Target, a TonB C-terminal domain-containing protein from Flavobacteriaceae: MQRVFVLLLIICASSCEYFNAKKIASEDIFKEEISAINWNDVDNYPTFSSCDSLQVKTDRKSCFENTLSQHITNSLQNETIIVSQDIEDTILLEFQVSKTGKISIKHINLSETIEVEIPEIKNMISNSLNSLPQIYPALKRDQPVKAEFKLPIIIKVD

Starting nanobody, numbered sequentially along the chain: QVQLQESGGGLVQAGGSLRLSCAASGTISSIYYIGWYRQAPGKQREWVAGIYSSGSAAYADFVKGRFTISRDNAKNTVFLQMNSLKPEDTAVYYCNRGPPPGYIGYFPWGKGTQVTVSS

In silico complex, binder last:
């Protein structure tokens, strides 16, 4: 009687450890699929082919940010922007780059002044992304990962 | 305040070569980044190539394999060697430290140097 009861308790304890191990592995996979990696936590930033020759991580980041900023700047400079007062302000763009290199805007933070003076600014920025060169995704442990980042854009109109 | 001045432009036939110079009024070894840009008539200014203080260089896709950027700290000069020139390379070329990342506003440019590639 008592030995059979102890045997049953040992079996139950072993089963609980098995379920915990399987659950942990499943949760790790699930986390990886649904979470974006912080911009600073990736091994390789997203990049353009024009930046591929750079070996230093900070130079690659600068090349990506500058390439993206120049693309947006060139698009905005093609637009006719008429304002009632001089503007010098900052727009904060929040981007996401998918595991396949698709870029999208999560959020655009801008002042009420810019929103009133340049009501089409959000559409102009979003449309500029349509003609971007191919983006290669961020890497973590040699795997493509979704990454999110912020890019400040300084708007000056005189 | 380090100023940059472009030179070395000229007229060349397609397939020819030119070497542009970007001379600094001071020490270039302390400058993190120097880039070459170009602007053709009726077109926007576009980035061509850049060189970092690490010595590494990056190139726009449309010039890869034809253009080489380099720096000579002893001469305080950055060079752009342009080979296999095409009529599409006709533009005014500018060198600049570039604006800070994310900057869209007006940034002062030099006079540039004219490159004309005839067919």
């Amino acid at each position: 009687m008592q030995r059979v009861f102890v045997l049953l308790l040992i079996i139950c304890a072993s089963s609980c450890e098995y379920f915990n191990a399987k659950k942990i592995a499943s949760e790790d996979i699930f986390k990886e699929e649904i979470s974006a990696i912080n911009w600073n936590d990736v091994d390789n930033y997203p990049t353009f082919s024009s930046c591929d020759s750079l070996q230093v991580k900070t130079d690659r980041k600068s090349c990506f940010e500058n390439t993206l900023s120049q693309h947006i700047t060139n698009s905005l400079q093609n637009e006719t922007i008429i304002v009632s007062q001089d503007i010098e302000d900052t727009i904060l763009l929040e981007f996401q780059v998918s595991k396949t290199g698709k870029i999208s805007i999560k959020h655009i933070n801008l002042s009420e002044t810019i929103e009133v003076e340049i009501p089409e600014i959000k559409n102009m920025i979003s449309n500029s992304l349509n003609s971007l060169p191919q983006i290669y995704p961020a890497l973590k442990r040699d795997q493509p990962v979704k990454a999110e980042f912020k890019l400040p854009i300084i708007i000056k109109v005189d | 305040q380090v100023q940059l001045q472009e030179s070395g432009g000229g007229l060349v036939q397609a397939g020819g070569s030119l070497r542009l110079s970007c001379a600094a009024s001071g020490t270039i070894s302390s400058i993190y980044y120097i880039g070459w840009y170009r602007q053709a008539p009726g077109k926007q200014r576009e980035w061509v190539a850049g060189i970092y203080s690490s010595g590494s260089a990056a190139y726009a896709d449309f010039v890869k394999g034809r253009f080489t950027i380099s720096r000579d700290n002893a001469k305080n000069t950055v060079f752009l060697q342009m080979n296999s020139l095409k009529p599409e390379d006709t533009a005014v070329y500018y060198c600049n430290r570039g604006p800070p990342p994310g900057y869209i506003g007006y940034f002062p440019w030099g006079k540039g140097t004219q490159v004309t590639v005839s067919s």

The structures and binding effects described here, however plausible, were computed and not measured.

## Design 1: A58->D

The A58->D variant greatly reduced predicted binding relative to the starting nanobody, which remained the working design. A58, in CDR2, had rested against target L54, whereas the variant could not be placed reliably on the target. A charged carboxylate was probably a poor substitute for a methyl group beside that leucine.

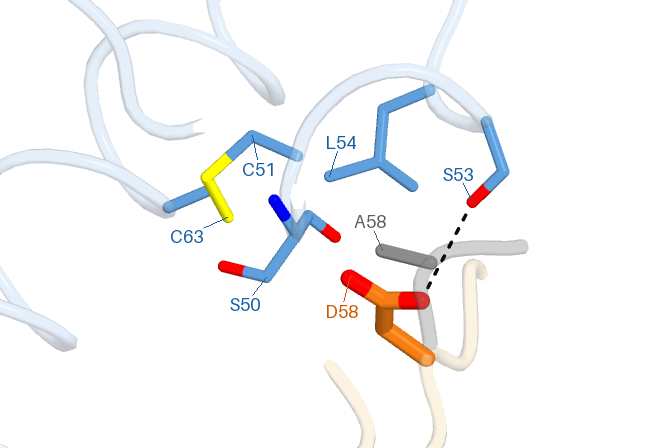
A58->D, with the old side chain gray, the new one orange, and target S50, C51, S53, L54 and C63 blue. The close-ups each come from a single predicted structure, whose polar contacts are dashed; a bond that most other predictions lack is treated as absent in the text.

## Design 2: S56->G and G105->R

With S56->G in CDR2 and G105->R in CDR3, the binder's modelled hold on the target was tighter. S56 had grazed target L54, Q55 and D59, while glycine grazed only L54. Position 105 exchanged a marginal contact with target K156 for one with I154. The binder also shifted, bringing its Y52 against target C63. This repositioning may have mattered more than the light contacts at the edited sites, but neither edit could be credited alone. Both entered the working design.

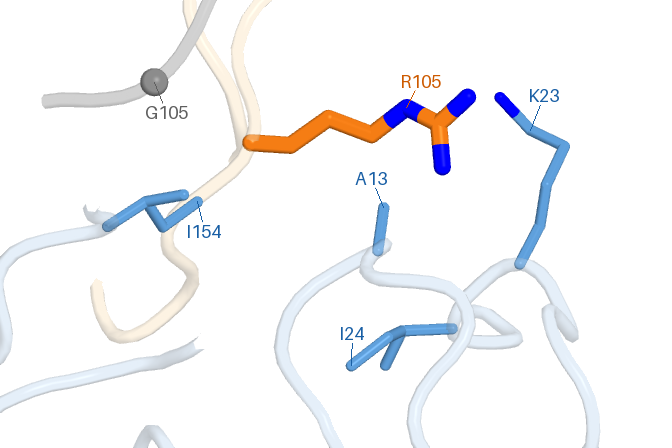
G105->R near target A13, K23, I24 and I154, with the old binder laid onto the new pose.

## Design 3: S54->Y

For predicted binding, S54->Y was highly detrimental. In CDR2, S54 had hydrogen-bonded to target D59, and no dependable binding mode emerged with tyrosine. Although tyrosine also has a hydroxyl, its ring probably carried that group too far out to preserve the bond.

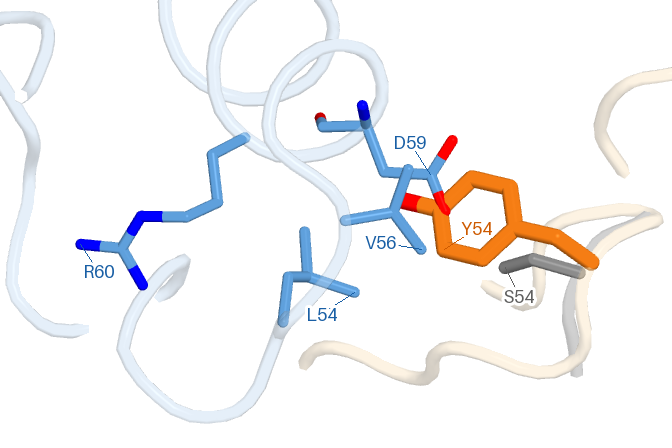
S54->Y laid onto the earlier pose, near target L54, V56, D59 and R60.

## Design 4: Y52->I and Y103->E

As a result of Y52->I and Y103->E, predicted affinity fell sharply. Y52, in CDR2, had lain against target L54, D59 and C63 and hydrogen-bonded to the C63 backbone. Y103, in CDR3, had leaned on target I11. The variant's placement was uncertain, and the loss of either aromatic ring could have been responsible.

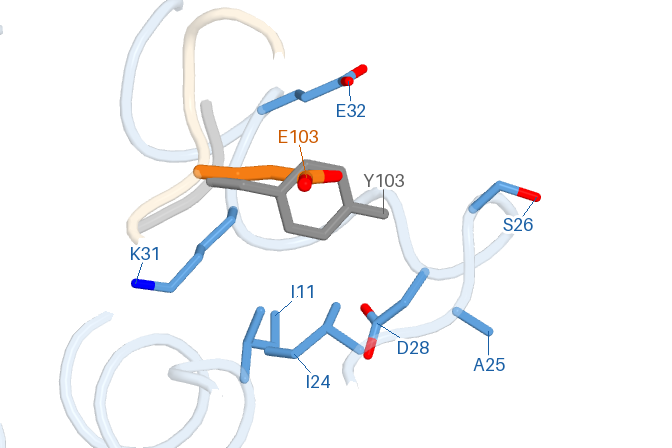
Y103->E laid onto the earlier pose, near target residues including I11, D28, K31 and E32.

## Design 5: A57->T

Relative to the working design, A57->T reduced computed binding. This CDR2 position kept its backbone hydrogen bond to target S53, but framework Q44 lost its hydrogen bonds to target N78 and the N74 backbone. The local contacts did not explain the decline, although the branched threonine may have disturbed the fit farther away.

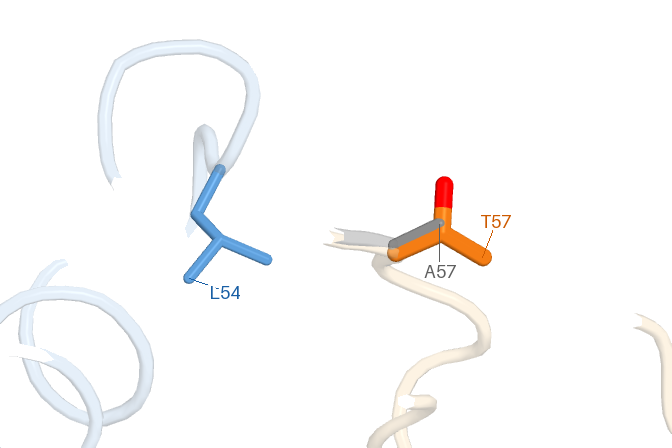
A57->T beside target L54.

## Design 6: Y52->G and G102->D

The edits Y52->G and G102->D left the binder's predicted hold far looser. Glycine removed the side chain that had met target L54, D59 and C63, while aspartate added charge at a CDR3 position that had only brushed target K31. No credible complex resulted. Losing the tyrosine was the likelier cause, though the edits were not separated.

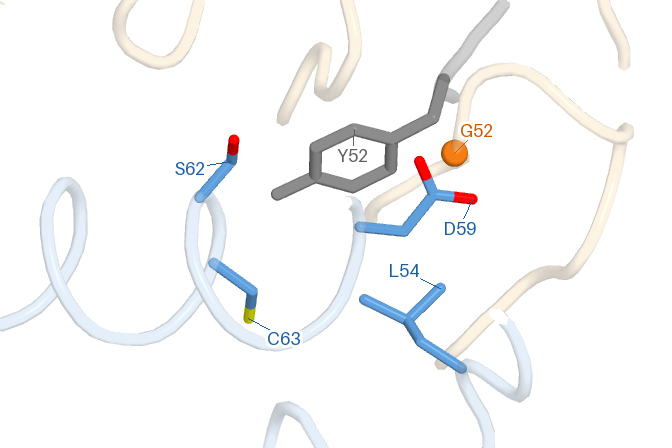
Y52->G with target L54, D59, S62 and C63.

## Design 7: Y59->S

As far as modelled binding went, Y59->S was neutral, and it was not retained. Both tyrosine and serine at this CDR2 position made only glancing contact with target S50. The binder shifted, losing the packing of its Q44 against target N78 and its Y52 against target C63. Neither that packing nor the Y59 ring appeared essential.

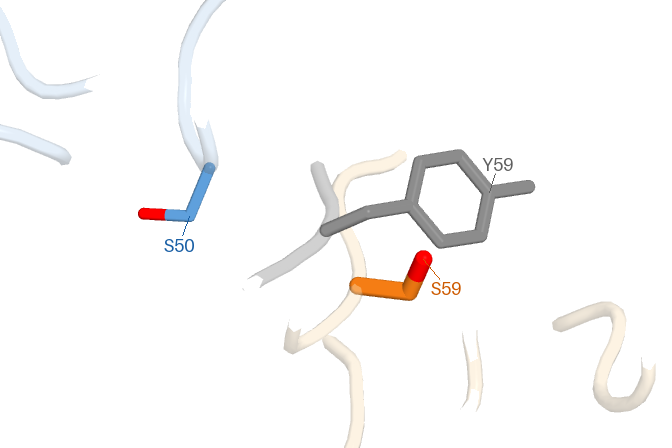
Y59->S beside target S50.

## Design 8: A58->M

Expected affinity decreased steeply with A58->M. Alanine's contact with target L54 gave way to an uncertain binding mode, even though methionine ordinarily suits a leucine neighbour. Together with the aspartate result, this suggested that position 58 had little room for a larger side chain, whether charged or nonpolar.

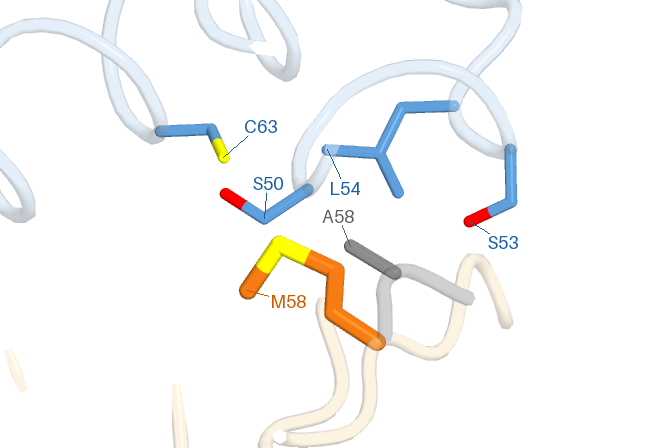
A58->M with target S50, S53, L54 and C63.

## Design 9: Y32->R

The Y32->R variant weakened predicted binding compared with the working design. In CDR1, Y32 had hydrogen-bonded to target D59 and rested against S62. Arginine formed a salt bridge with D59 and hydrogen bonds to S62 and the target's T58 backbone. As the binder moved, its I104 gained packing against target S69 and L151, while its Y52 lost packing against C63. These contacts did not readily explain the decline; the cost of desolvating and ordering a flexible arginine may have outweighed the new bonds.

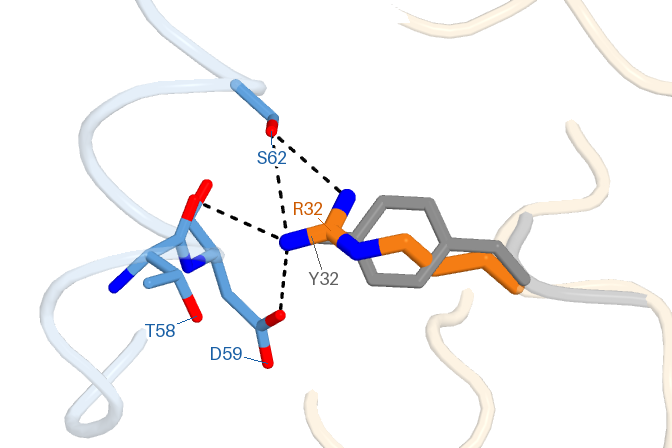
Y32->R with target T58, D59 and S62.

## Design 10: Y52->V

The effect of Y52->V was a much looser computed hold on the target. No reliable arrangement was found for the variant. Short, branched valine presumably could neither span target L54, D59 and C63 nor replace the hydrogen bond to the C63 backbone. Replacing Y52 was thus enough by itself to cause a large predicted loss.

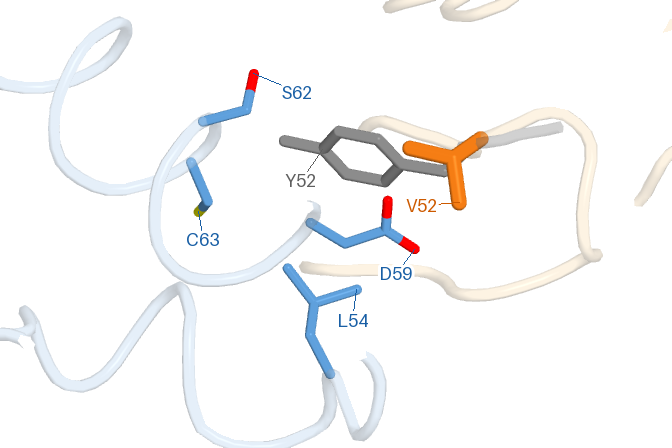
Y52->V laid onto the earlier pose, near target L54, D59, S62 and C63.

## Design 11: Y52->L and P100->L

Together, Y52->L and P100->L were strongly detrimental to predicted binding. P100, in CDR3, had made no consistent target contact, and the variant had no well-defined position. Leucine probably failed to reproduce the tyrosine's contacts around target L54 and C63, although removing proline could also have loosened the loop.

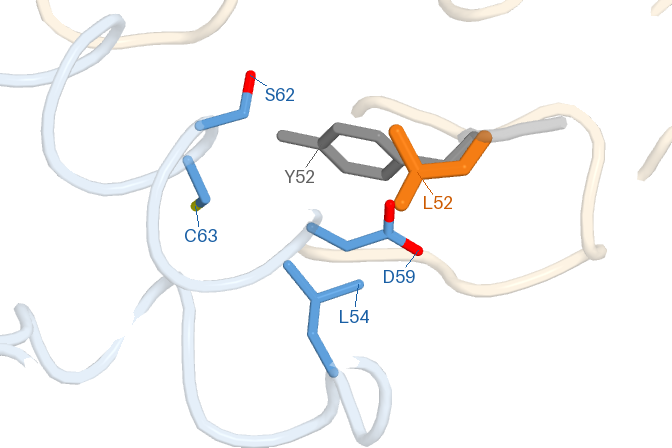
Y52->L laid onto the earlier pose, near target L54, D59, S62 and C63.

## Design 12: S54->H and P101->R

Following S54->H and P101->R, modelled affinity dropped markedly. Binder S54 had bonded to target D59, whereas P101 in CDR3 had no stable partner. The new contacts could not be assigned with confidence. Crowding by histidine, a change in loop shape, or both could have accounted for the loss.

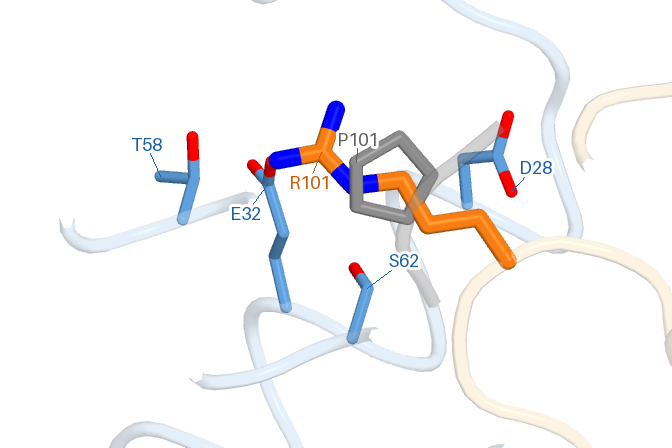
P101->R with target D28, E32, T58 and S62.

## Design 13: S54->Y and A57->E

The variant carrying S54->Y and A57->E was predicted to bind far less well than the working design. The original CDR2 residues had hydrogen-bonded to target D59 and S53, respectively, and the variant gave no trustworthy complex. Because S54->Y alone had already caused a large loss, the effect of glutamate remained unknown.

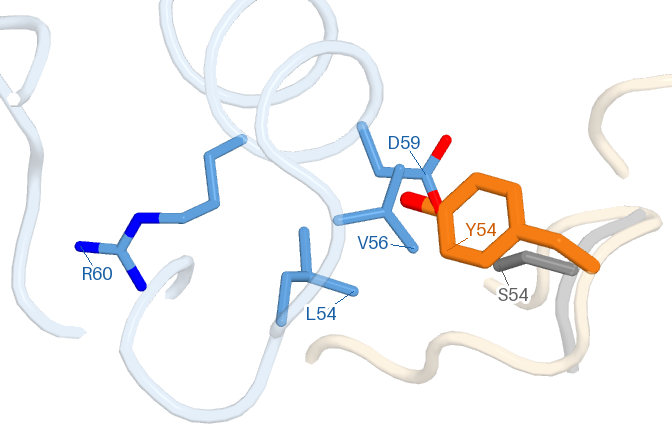
S54->Y in the paired variant, laid onto the earlier pose near target L54, V56, D59 and R60.

## Design 14: S54->M

With S54->M, the binder's expected hold was much looser. Methionine lacked the hydroxyl that had engaged target D59, and the binding mode became uncertain. Tyrosine, histidine and methionine are all larger than serine, which pointed to a need for a small hydrogen-bond donor here.

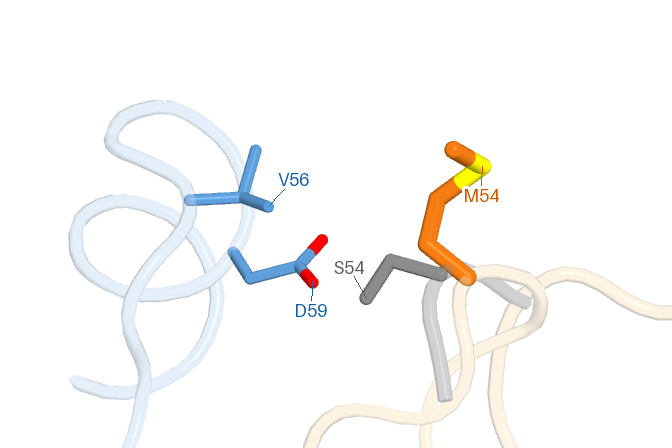
S54->M with target V56 and D59.

## Design 15: F107->D

For predicted binding, F107->D was beneficial, and it joined the working design. Neither residue at this CDR3 position touched the target consistently, but the binder shifted. Its K64 and R105 gained salt bridges with target D52 and E88, respectively, and its Y106 gained a hydrogen bond to target Q70. Binder Q44 and Y52 lost their packing against target N78 and C63. Aspartate probably acted indirectly, perhaps by changing how CDR3 sat.

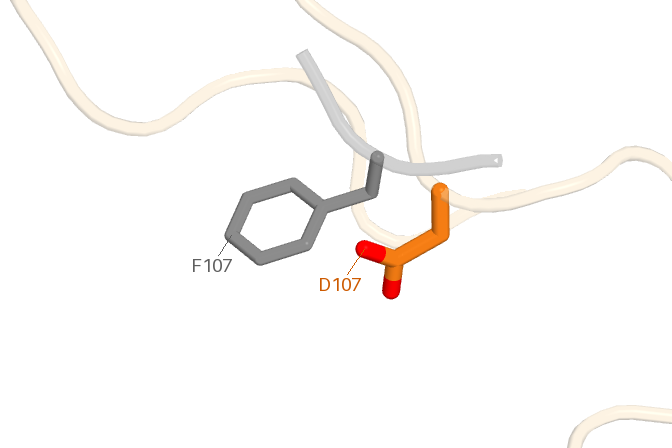
F107->D, with no target residue close enough to be drawn.

## Final design and target preferences

The best design carried S56->G, G105->R and F107->D. It was predicted to bind far better than the starting nanobody, with moderate confidence in the modelled interface.

Final sequence: QVQLQESGGGLVQAGGSLRLSCAASGTISSIYYIGWYRQAPGKQREWVAGIYSSGGAAYADFVKGRFTISRDNAKNTVFLQMNSLKPEDTAVYYCNRGPPPGYIRYDPWGKGTQVTVSS

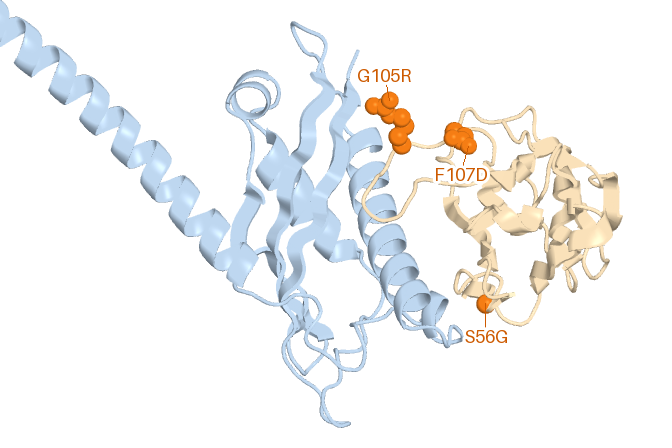
The final complex, with the target pale blue, the binder pale orange and side chains that differ from the start as orange spheres.

The predictions favored a close fit around target L54, D59 and C63. On the binder, this meant tyrosine at 52 for packing and hydrogen bonding, a small hydroxyl side chain at 54, compact alanines at 57 and 58, and tyrosine over arginine at 32. Framework Q44, W47, D61 and K64 supplied further contacts but were never edited. In CDR3, the favored arrangement placed nonpolar I104 against target I153 and I154, Y106 by target Q70, and cationic R105 by target E88, despite the like charge of target K156 nearby. Aspartate was preferred to phenylalanine at 107, outside the direct contacts. The predictions argued against enlarging binder positions 54, 57 or 58, trading Y52 for an aliphatic residue, or assuming that an added salt bridge would strengthen binding.